The target was a BMC domain-containing protein: MGNAYGFFEIPSTTAAIDALDIMCKTANVEFITWEKKLGGRLVTIIIRGSVSDVKQAIETAARSAIKKPAATVVIANPHEEIIKLVKKSASRLTNISTAWNDEME

The starting minibinder was: PPEPLPIRVKEVEGGPPSRPRPAEDGKTLIVEVRPAKVSPFMLELLRLAARLRQPAVIYRPEDFQ

The two are predicted to dock like this:
């Protein structure tokens, strides 16, 4: 079962959209949410999938996106407290995710 | 391919961040982070993962070129 999380932080909202598109076209990953608290100057994309799919998505986006990421983290078997952090983030931003997700499924 | 390791976060000021590297025990990955260069969410995530001894993989774009 694909329970790995990927965290891909990149400058600007435009670059984040480009990177997310690459990730979703590269591997079978699910967009969970993103964090845009610094007025969009840094955006953290959170994805979920198998360890291999998450790694592939992040690696390809890091090479191919219009900007280089500031940080990337892959957690293959997340602790419950990390799952809670991600779910709290997702609950705050679900309406933004809905607006962007019309074509993701 | 990088292997997941528990992390230890070293918060640094100024200068370029160094690559993640194994600690002297060989079982922990030292991750240098400049708080001004990452989001508050990423800093919270890294500090939480370190506190929980959560194994993680951390990449830099340079690792793929």
């Amino acid at each position: 079962m694909g329970n790995a999380y990927g965290f891909f932080e990149i400058p600007s909202t435009t670059a984040a959209i480009d990177a997310l598109d690459i990730m979703c076209k590269t591997a079978n990953v699910e967009f969970i949410t993103w964090e845009k608290k610094l007025g969009g100057r840094l955006v953290t994309i959170i994805i979920r999938g198998s360890v291999s799919d998450v790694k592939q998505a992040i690696e390809t986006a890091a090479r191919s996106a219009i900007k280089k990421p500031a940080a990337t983290v892959v957690i293959a078997n997340p602790h419950e407290e990390i799952i809670k952090l991600v779910k709290k983030s997702a609950s705050r931003l679900t309406n933004i995710s809905t607006a962007w997700n019309d074509e993701m499924e | 391919p990088p292997e997941p390791l528990p992390i230890r976060v070293k918060e640094v000021e100024g200068g370029p961040p160094s690559r993640p590297r194994p600690a002297e025990d060989g079982k922990t990955l030292i991750v240098e982070v400049r708080p001004a260069k990452v989001s508050p969410f990423m800093l919270e995530l890294l500090r939480l993962a370190a506190r929980l001894r959560q194994p993680a993989v951390i990449y830099r774009p340079e690792d793929f070129q």

Every structure and binding effect here was computed rather than measured, and could be mistaken.

The first mutant put Met42Leu, Leu45Phe and Ala49Glu into the helix of the starting design, our reference until something bettered it. Met42 had touched target Glu9, Ala71 and Val73, Leu45 target Phe7, Ile82 and Leu85, and Ala49 had grazed that Ile82. Introducing these mutations was predicted to lower binding sharply. No reliable complex emerged, so crowding of a hydrophobic patch was only a guess.

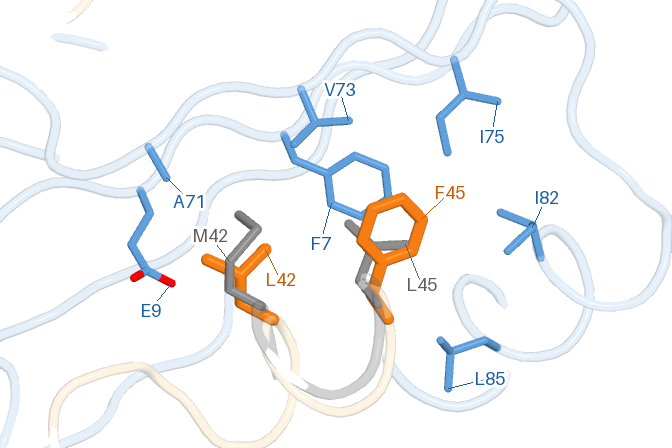
Leu45Phe and Met42Leu near target Phe7, Val73 and Ile82, with old side chains gray, new ones orange and target residues blue. Only one of the repeated predictions is pictured each time, with dashes for its possible hydrogen bonds; only those that persist from model to model count as bonds in the text.

Next came Leu52Ala, Gln54Leu and Phe64Trp. Helical Leu52 had covered target His79, Glu81 and Ile82; in the following loop, Gln54 had hydrogen-bonded to the target backbone at Asn77 and His79, and Phe64 had met target Glu59, Ala62 and Arg63. The change hurt predicted binding. Ala52 fell out of contact, Leu54 could not supply those hydrogen bonds, and Trp64 only brushed target Pro69; each may have contributed.

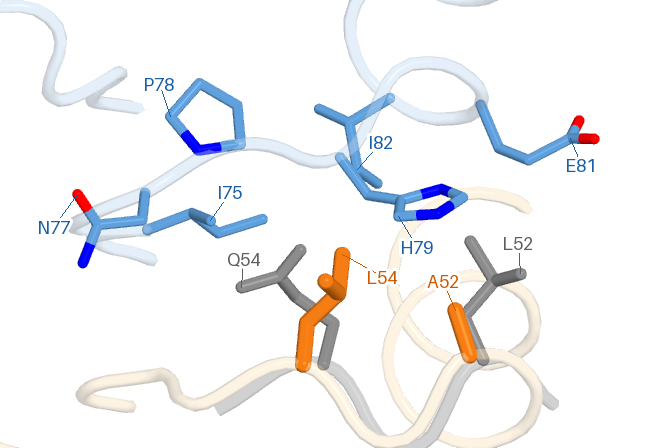
Gln54Leu and Leu52Ala near target Asn77, His79 and Ile82.

Lys37Arg, Leu48Tyr and Ala49Glu changed two peripheral residues and helical Leu48, which had rested on target Glu81, Ile82 and Leu85. My read of the prediction: probably a large loss in affinity. Tyr48 hydrogen-bonded to target Glu81 but left the hydrophobic pair, while Glu49 brought charge near nonpolar surface, plausibly a poor trade.

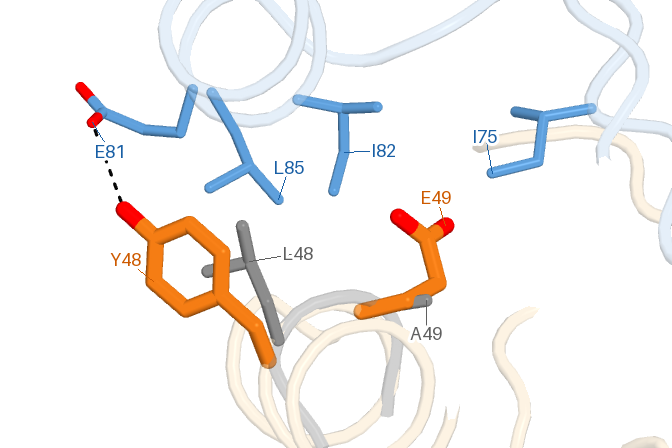
Leu48Tyr and Ala49Glu near target Glu81, Ile82 and Leu85.

Pro1Gln altered the binder's first residue, which had no lasting contact. As a variant of the reference, it was modelled as about equally effective, and was not kept. Gln1 merely grazed target Lys55.

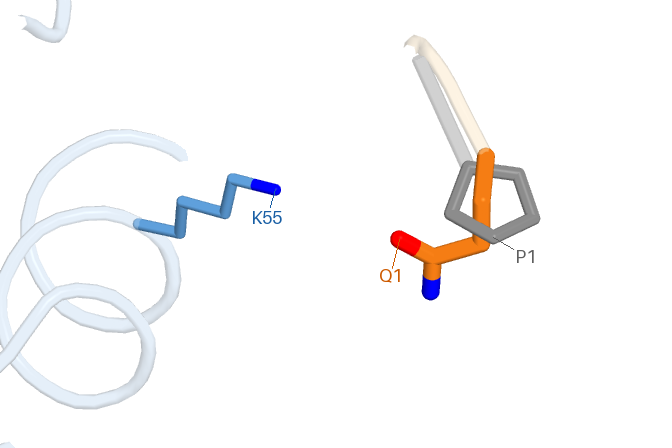
Pro1Gln near target Lys55.

Leu45Glu replaced the helical leucine lying against target Phe7, Ile82 and Leu85. Introducing it was predicted to lower binding greatly. Glu45 still reached target Phe7 and Leu85 but lost Ile82, and binder Phe41 and Leu52 also lost contacts. Burying a carboxylate there probably cost hydration with little in return.

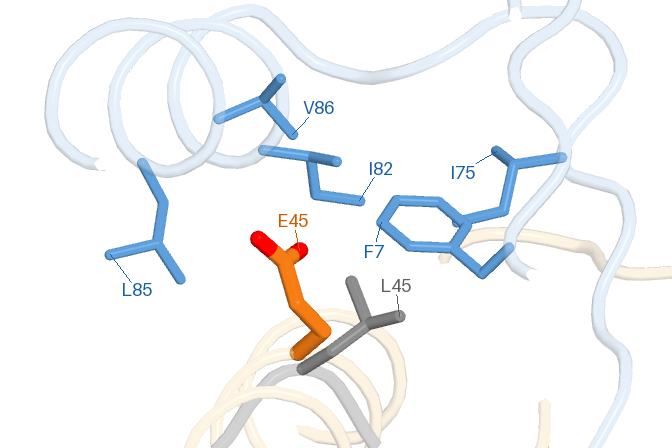
Leu45Glu among target Phe7, Ile82 and Leu85.

Asp63Glu lengthened a loop residue with no persistent target partner. The change was neutral for computed binding. Glu63 also stayed free, and although binder Tyr59 gained a backbone hydrogen bond with target Thr72, the reference stood.

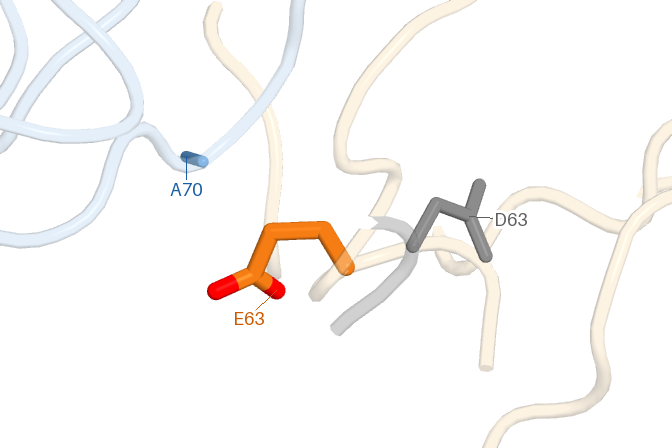
Asp63Glu with target Ala70, the old binder overlaid on the new pose.

Pro61Leu replaced a loop proline resting on target Lys68 and Pro69. My read: probably no real difference in predicted affinity. Leu61 met target Ala71 instead, perhaps exchanging one modest contact for another.

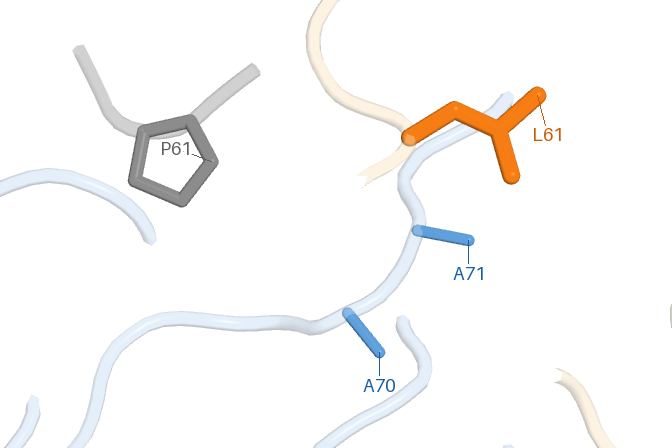
Pro61Leu near target Ala70 and Ala71, the old binder overlaid on the new pose.

Phe41Trp enlarged a helical residue nestled against target Phe7, Glu35, Thr44, Ile46 and Leu85. This mutant was predicted to bind about as well as the reference, which stayed. Trp41 kept those neighbours and added target Ser89, suggesting room to spare.

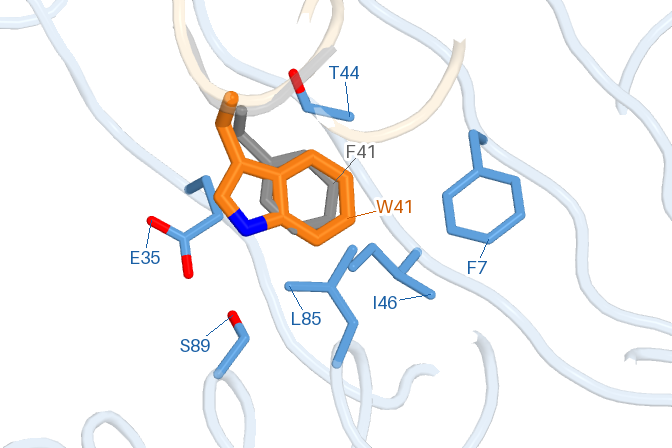
Phe41Trp against target Phe7, Ile46, Leu85 and Ser89.

Glu44Pro, Leu48Ile and Leu52Tyr all fell in the helix, where Glu44 had skimmed target Leu85 and both leucines had met target Glu81 and Ile82. Introducing them lowered predicted binding. Ile48 lost target Leu85, and Tyr52 lost target Ile82. Thinner hydrophobic cover, or proline straining the helix, could explain it.

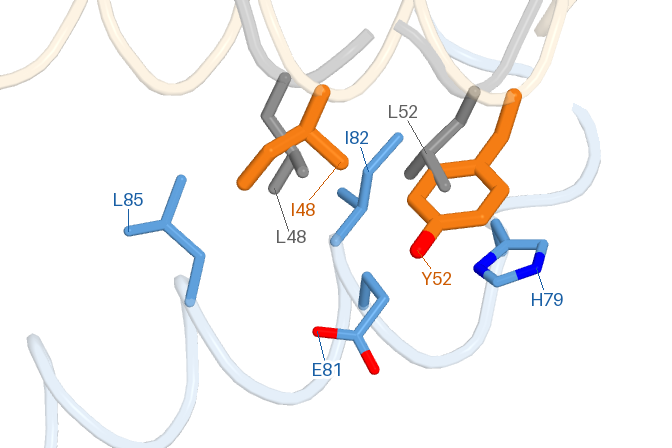
Leu48Ile and Leu52Tyr near target His79, Glu81, Ile82 and Leu85.

Val38Ala, Phe41Gln and Gln54Ser changed a loop valine grazing target Leu42, the ring against target Phe7, and the glutamine bonded to the target backbone. The change badly hurt predicted binding. Without a trustworthy pose, I could only suspect lost hydrophobic bulk and hydrogen-bonding reach.

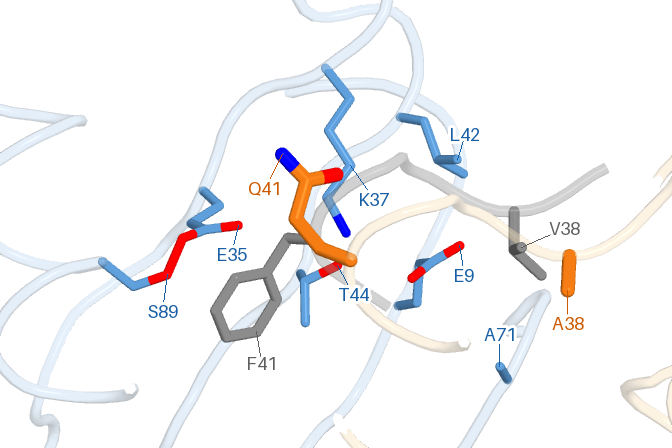
Phe41Gln and Val38Ala near target Glu9, Glu35 and Leu42.

Phe41Leu, Met42Lys and Gln54Met revisited that ring and that glutamine, along with the methionine on target Ala71 and Val73. My read: probably a steep loss in modelled affinity. The binder could not be placed with confidence. Lysine may have suited that nonpolar surface poorly, but its effect was not isolated.

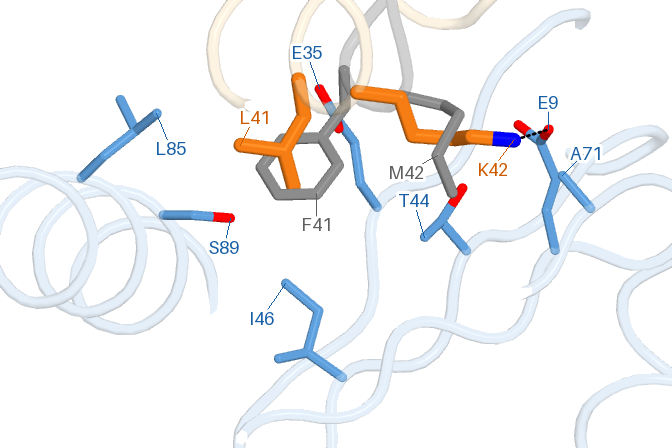
Phe41Leu and Met42Lys near target Glu9, Ile46 and Ala71.

Phe41Lys, Tyr59Pro and Phe64Glu replaced three interface aromatics; loop residue Tyr59 had touched target Ile58 and Val74 and hydrogen-bonded to target Glu59. This mutant was a weaker predicted binder than the reference. Pro59 kept a backbone bond to target Thr72 but lost the Glu59 bond. Lys41 gave up its packing and sat near target Arg92, probably a repulsive pairing, while Glu64 disengaged.

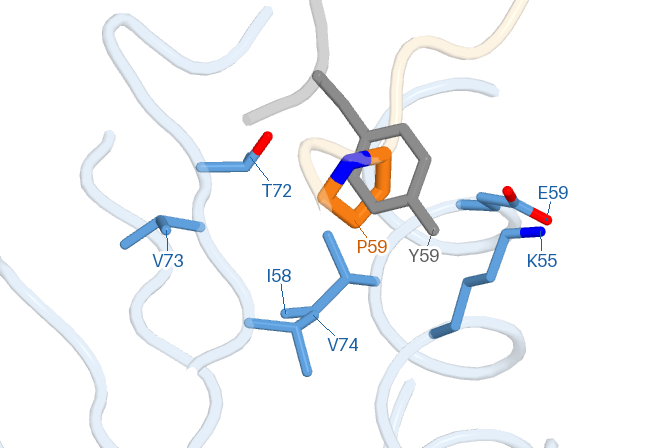
Tyr59Pro near target Ile58, Glu59, Thr72 and Val74.

Ser39Leu, Pro55Met and Tyr59Lys were all loop mutations. Ser39 had hydrogen-bonded to target Glu9 and Thr44, Pro55 had brushed target Ile75, and Tyr59 had engaged target Glu59. Introducing them was expected to lower binding severely. No dependable pose resulted, though losing serine's small hydroxyl was one plausible cause.

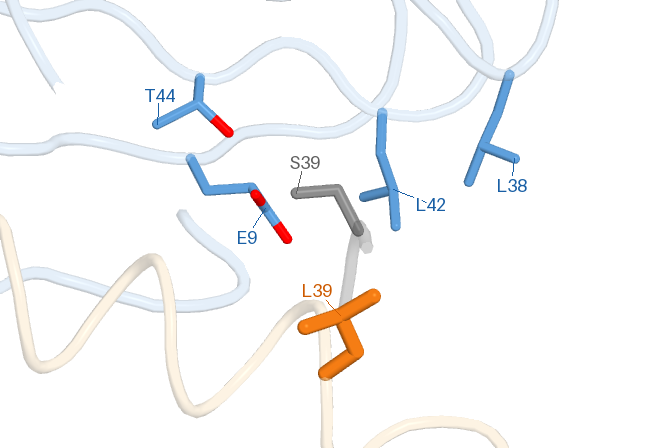
Ser39Leu near target Glu9 and Thr44, the mutant overlaid on the earlier design's pose.

Phe41Met exchanged the ring beside target Phe7 and Ile46 for a flexible side chain. The change was neutral for predicted binding and was not adopted. Met41 kept most neighbours, trading target Thr44 for Ser89, so hydrophobic bulk seemed sufficient without aromaticity.

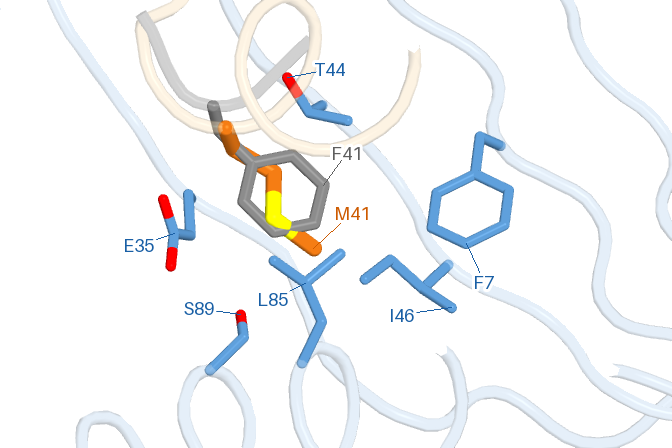
Phe41Met against target Phe7, Ile46 and Leu85.

Pro1Gln, Ala56Val and Asp63Glu changed two unengaged residues and a loop alanine that had skimmed the target strand from Val73 to Ile75. My read: probably a gain in predicted affinity, and this mutant became the reference. Val56 settled against target Val73 and Ile75. Since the other mutations had each been neutral alone, valine's added hydrophobic surface was the likely cause.

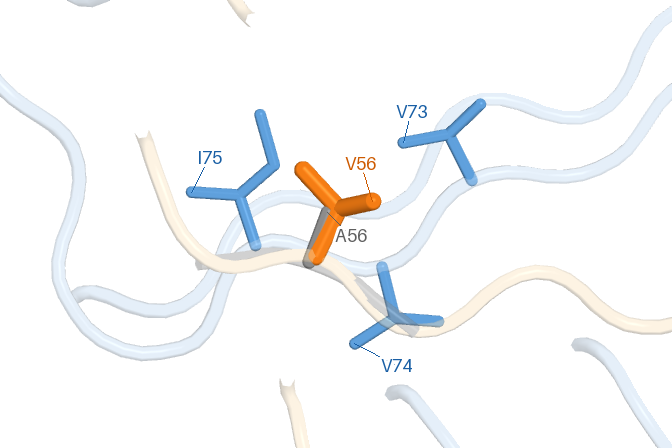
Ala56Val beside target Val73, Val74 and Ile75.

Ser18Ile changed a binder strand residue that had made no steady contact. As a variant of the new reference, it was a stronger predicted binder and took its place. Ile18 lay against target Ala71, binder Pro17 reached target Ala70, and binder Ile58 met target Val73, apparently widening the nonpolar interface.

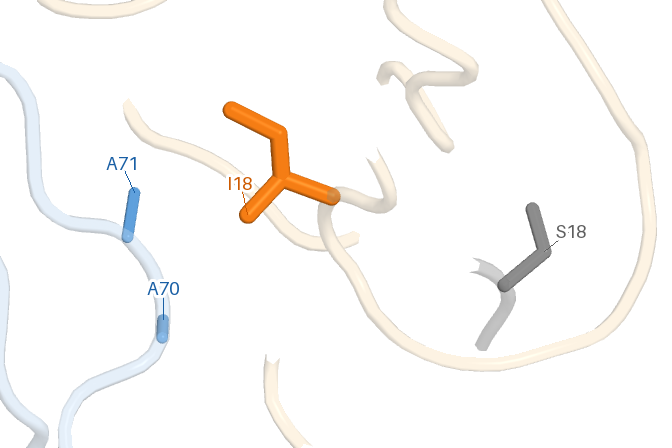
Ser18Ile near target Ala70 and Ala71, the old binder overlaid on the new pose.

Lys37Met, Gln54Trp and Tyr59Leu followed. Binder Lys37 had grazed target Leu42 and Ala70, while Gln54 and Tyr59 had supplied hydrogen bonds. The change hurt computed binding. Trp54 still bonded to target Asn77 but not His79, and Leu59 lost the bond to target Glu59. Packing apparently did not make up for these polar contacts.

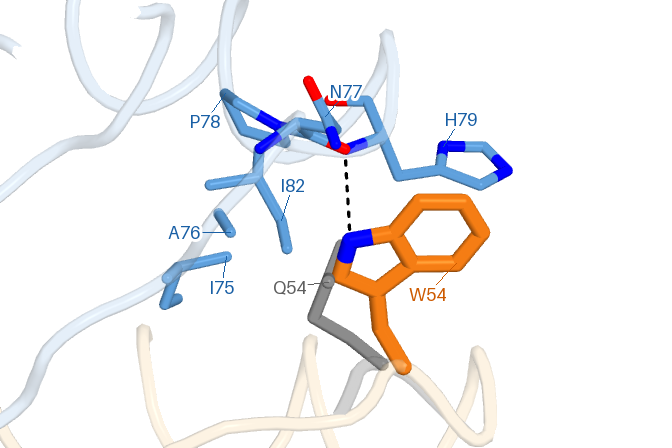
Gln54Trp near target Asn77, Pro78 and His79.

Met42Tyr, Leu52Gly and Gln54Pro replaced the methionine on target Val73 and two residues contacting target His79. My read: probably a major loss in predicted affinity. There was no credible pose to inspect, but tyrosine might have crowded its site, glycine loosened the helix, or proline removed hydrogen bonds.

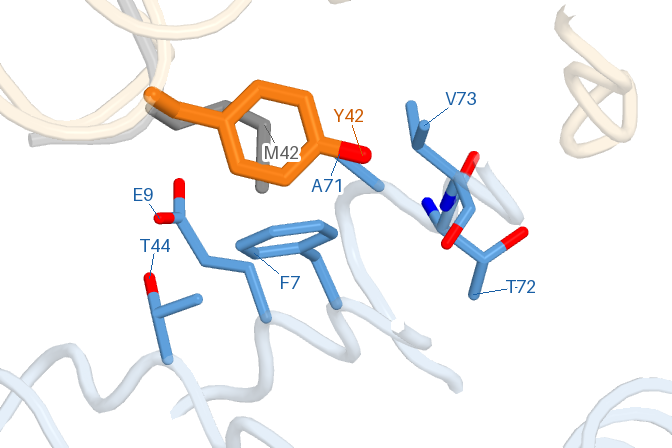
Met42Tyr near target Phe7, Glu9, Ala71 and Val73.

Gln1Met, Arg8Glu and Phe64Glu altered the terminus grazing target Lys55, an unengaged strand residue, and the ring on target Ala62 and Arg63. This mutant was modelled as a much weaker binder than the reference. Met1 leaned on target Lys55, but neither glutamate held a contact. Losing the ring may have mattered, as might the charge reversal's effect within the binder.

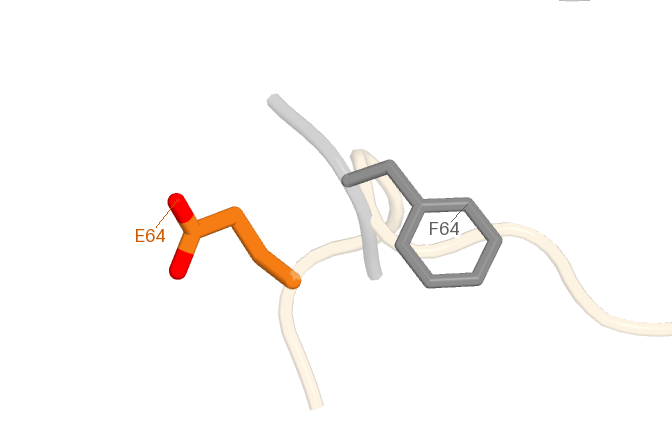
Phe64Glu, the old binder overlaid on the new pose, with no target residue close enough to draw.

The best design carried Pro1Gln, Ser18Ile, Ala56Val and Asp63Glu, and was predicted to bind far better than the start: QPEPLPIRVKEVEGGPPIRPRPAEDGKTLIVEVRPAKVSPFMLELLRLAARLRQPVVIYRPEEFQ

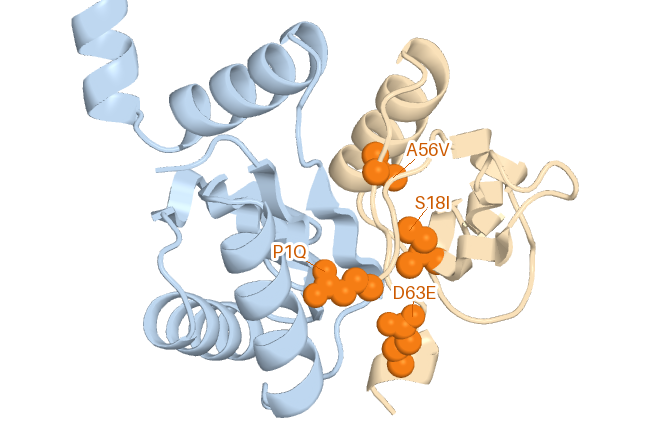
The final complex, target pale blue and binder pale orange, with Pro1Gln, Ser18Ile, Ala56Val and Asp63Glu as orange spheres.

So what did this target want? The predictions favored a hydrophobic helix face, with binder Phe41, Met42, Leu45, Leu48 and Leu52 covering target Phe7, Val73, Ile82 and Leu85. Position 41 also accepted tryptophan or methionine. Around that core, they favored keeping the hydrogen bonds of binder Ser39, Gln54 and Tyr59, the backbone pairing of Val57 with target Val74, and the Phe64 ring, although the side-chain evidence came from combined mutations. The gains came with branched hydrophobic residues at binder positions 18 and 56, where small side chains had left target Ala71, Val73 and Ile75 underused.

The clearest thing to avoid was negative charge at binder position 45. Less certainly, the predictions disfavored charge at 41, 42, 49 or 64, proline or glycine within the helix, and trading away hydrogen bonds for bulk.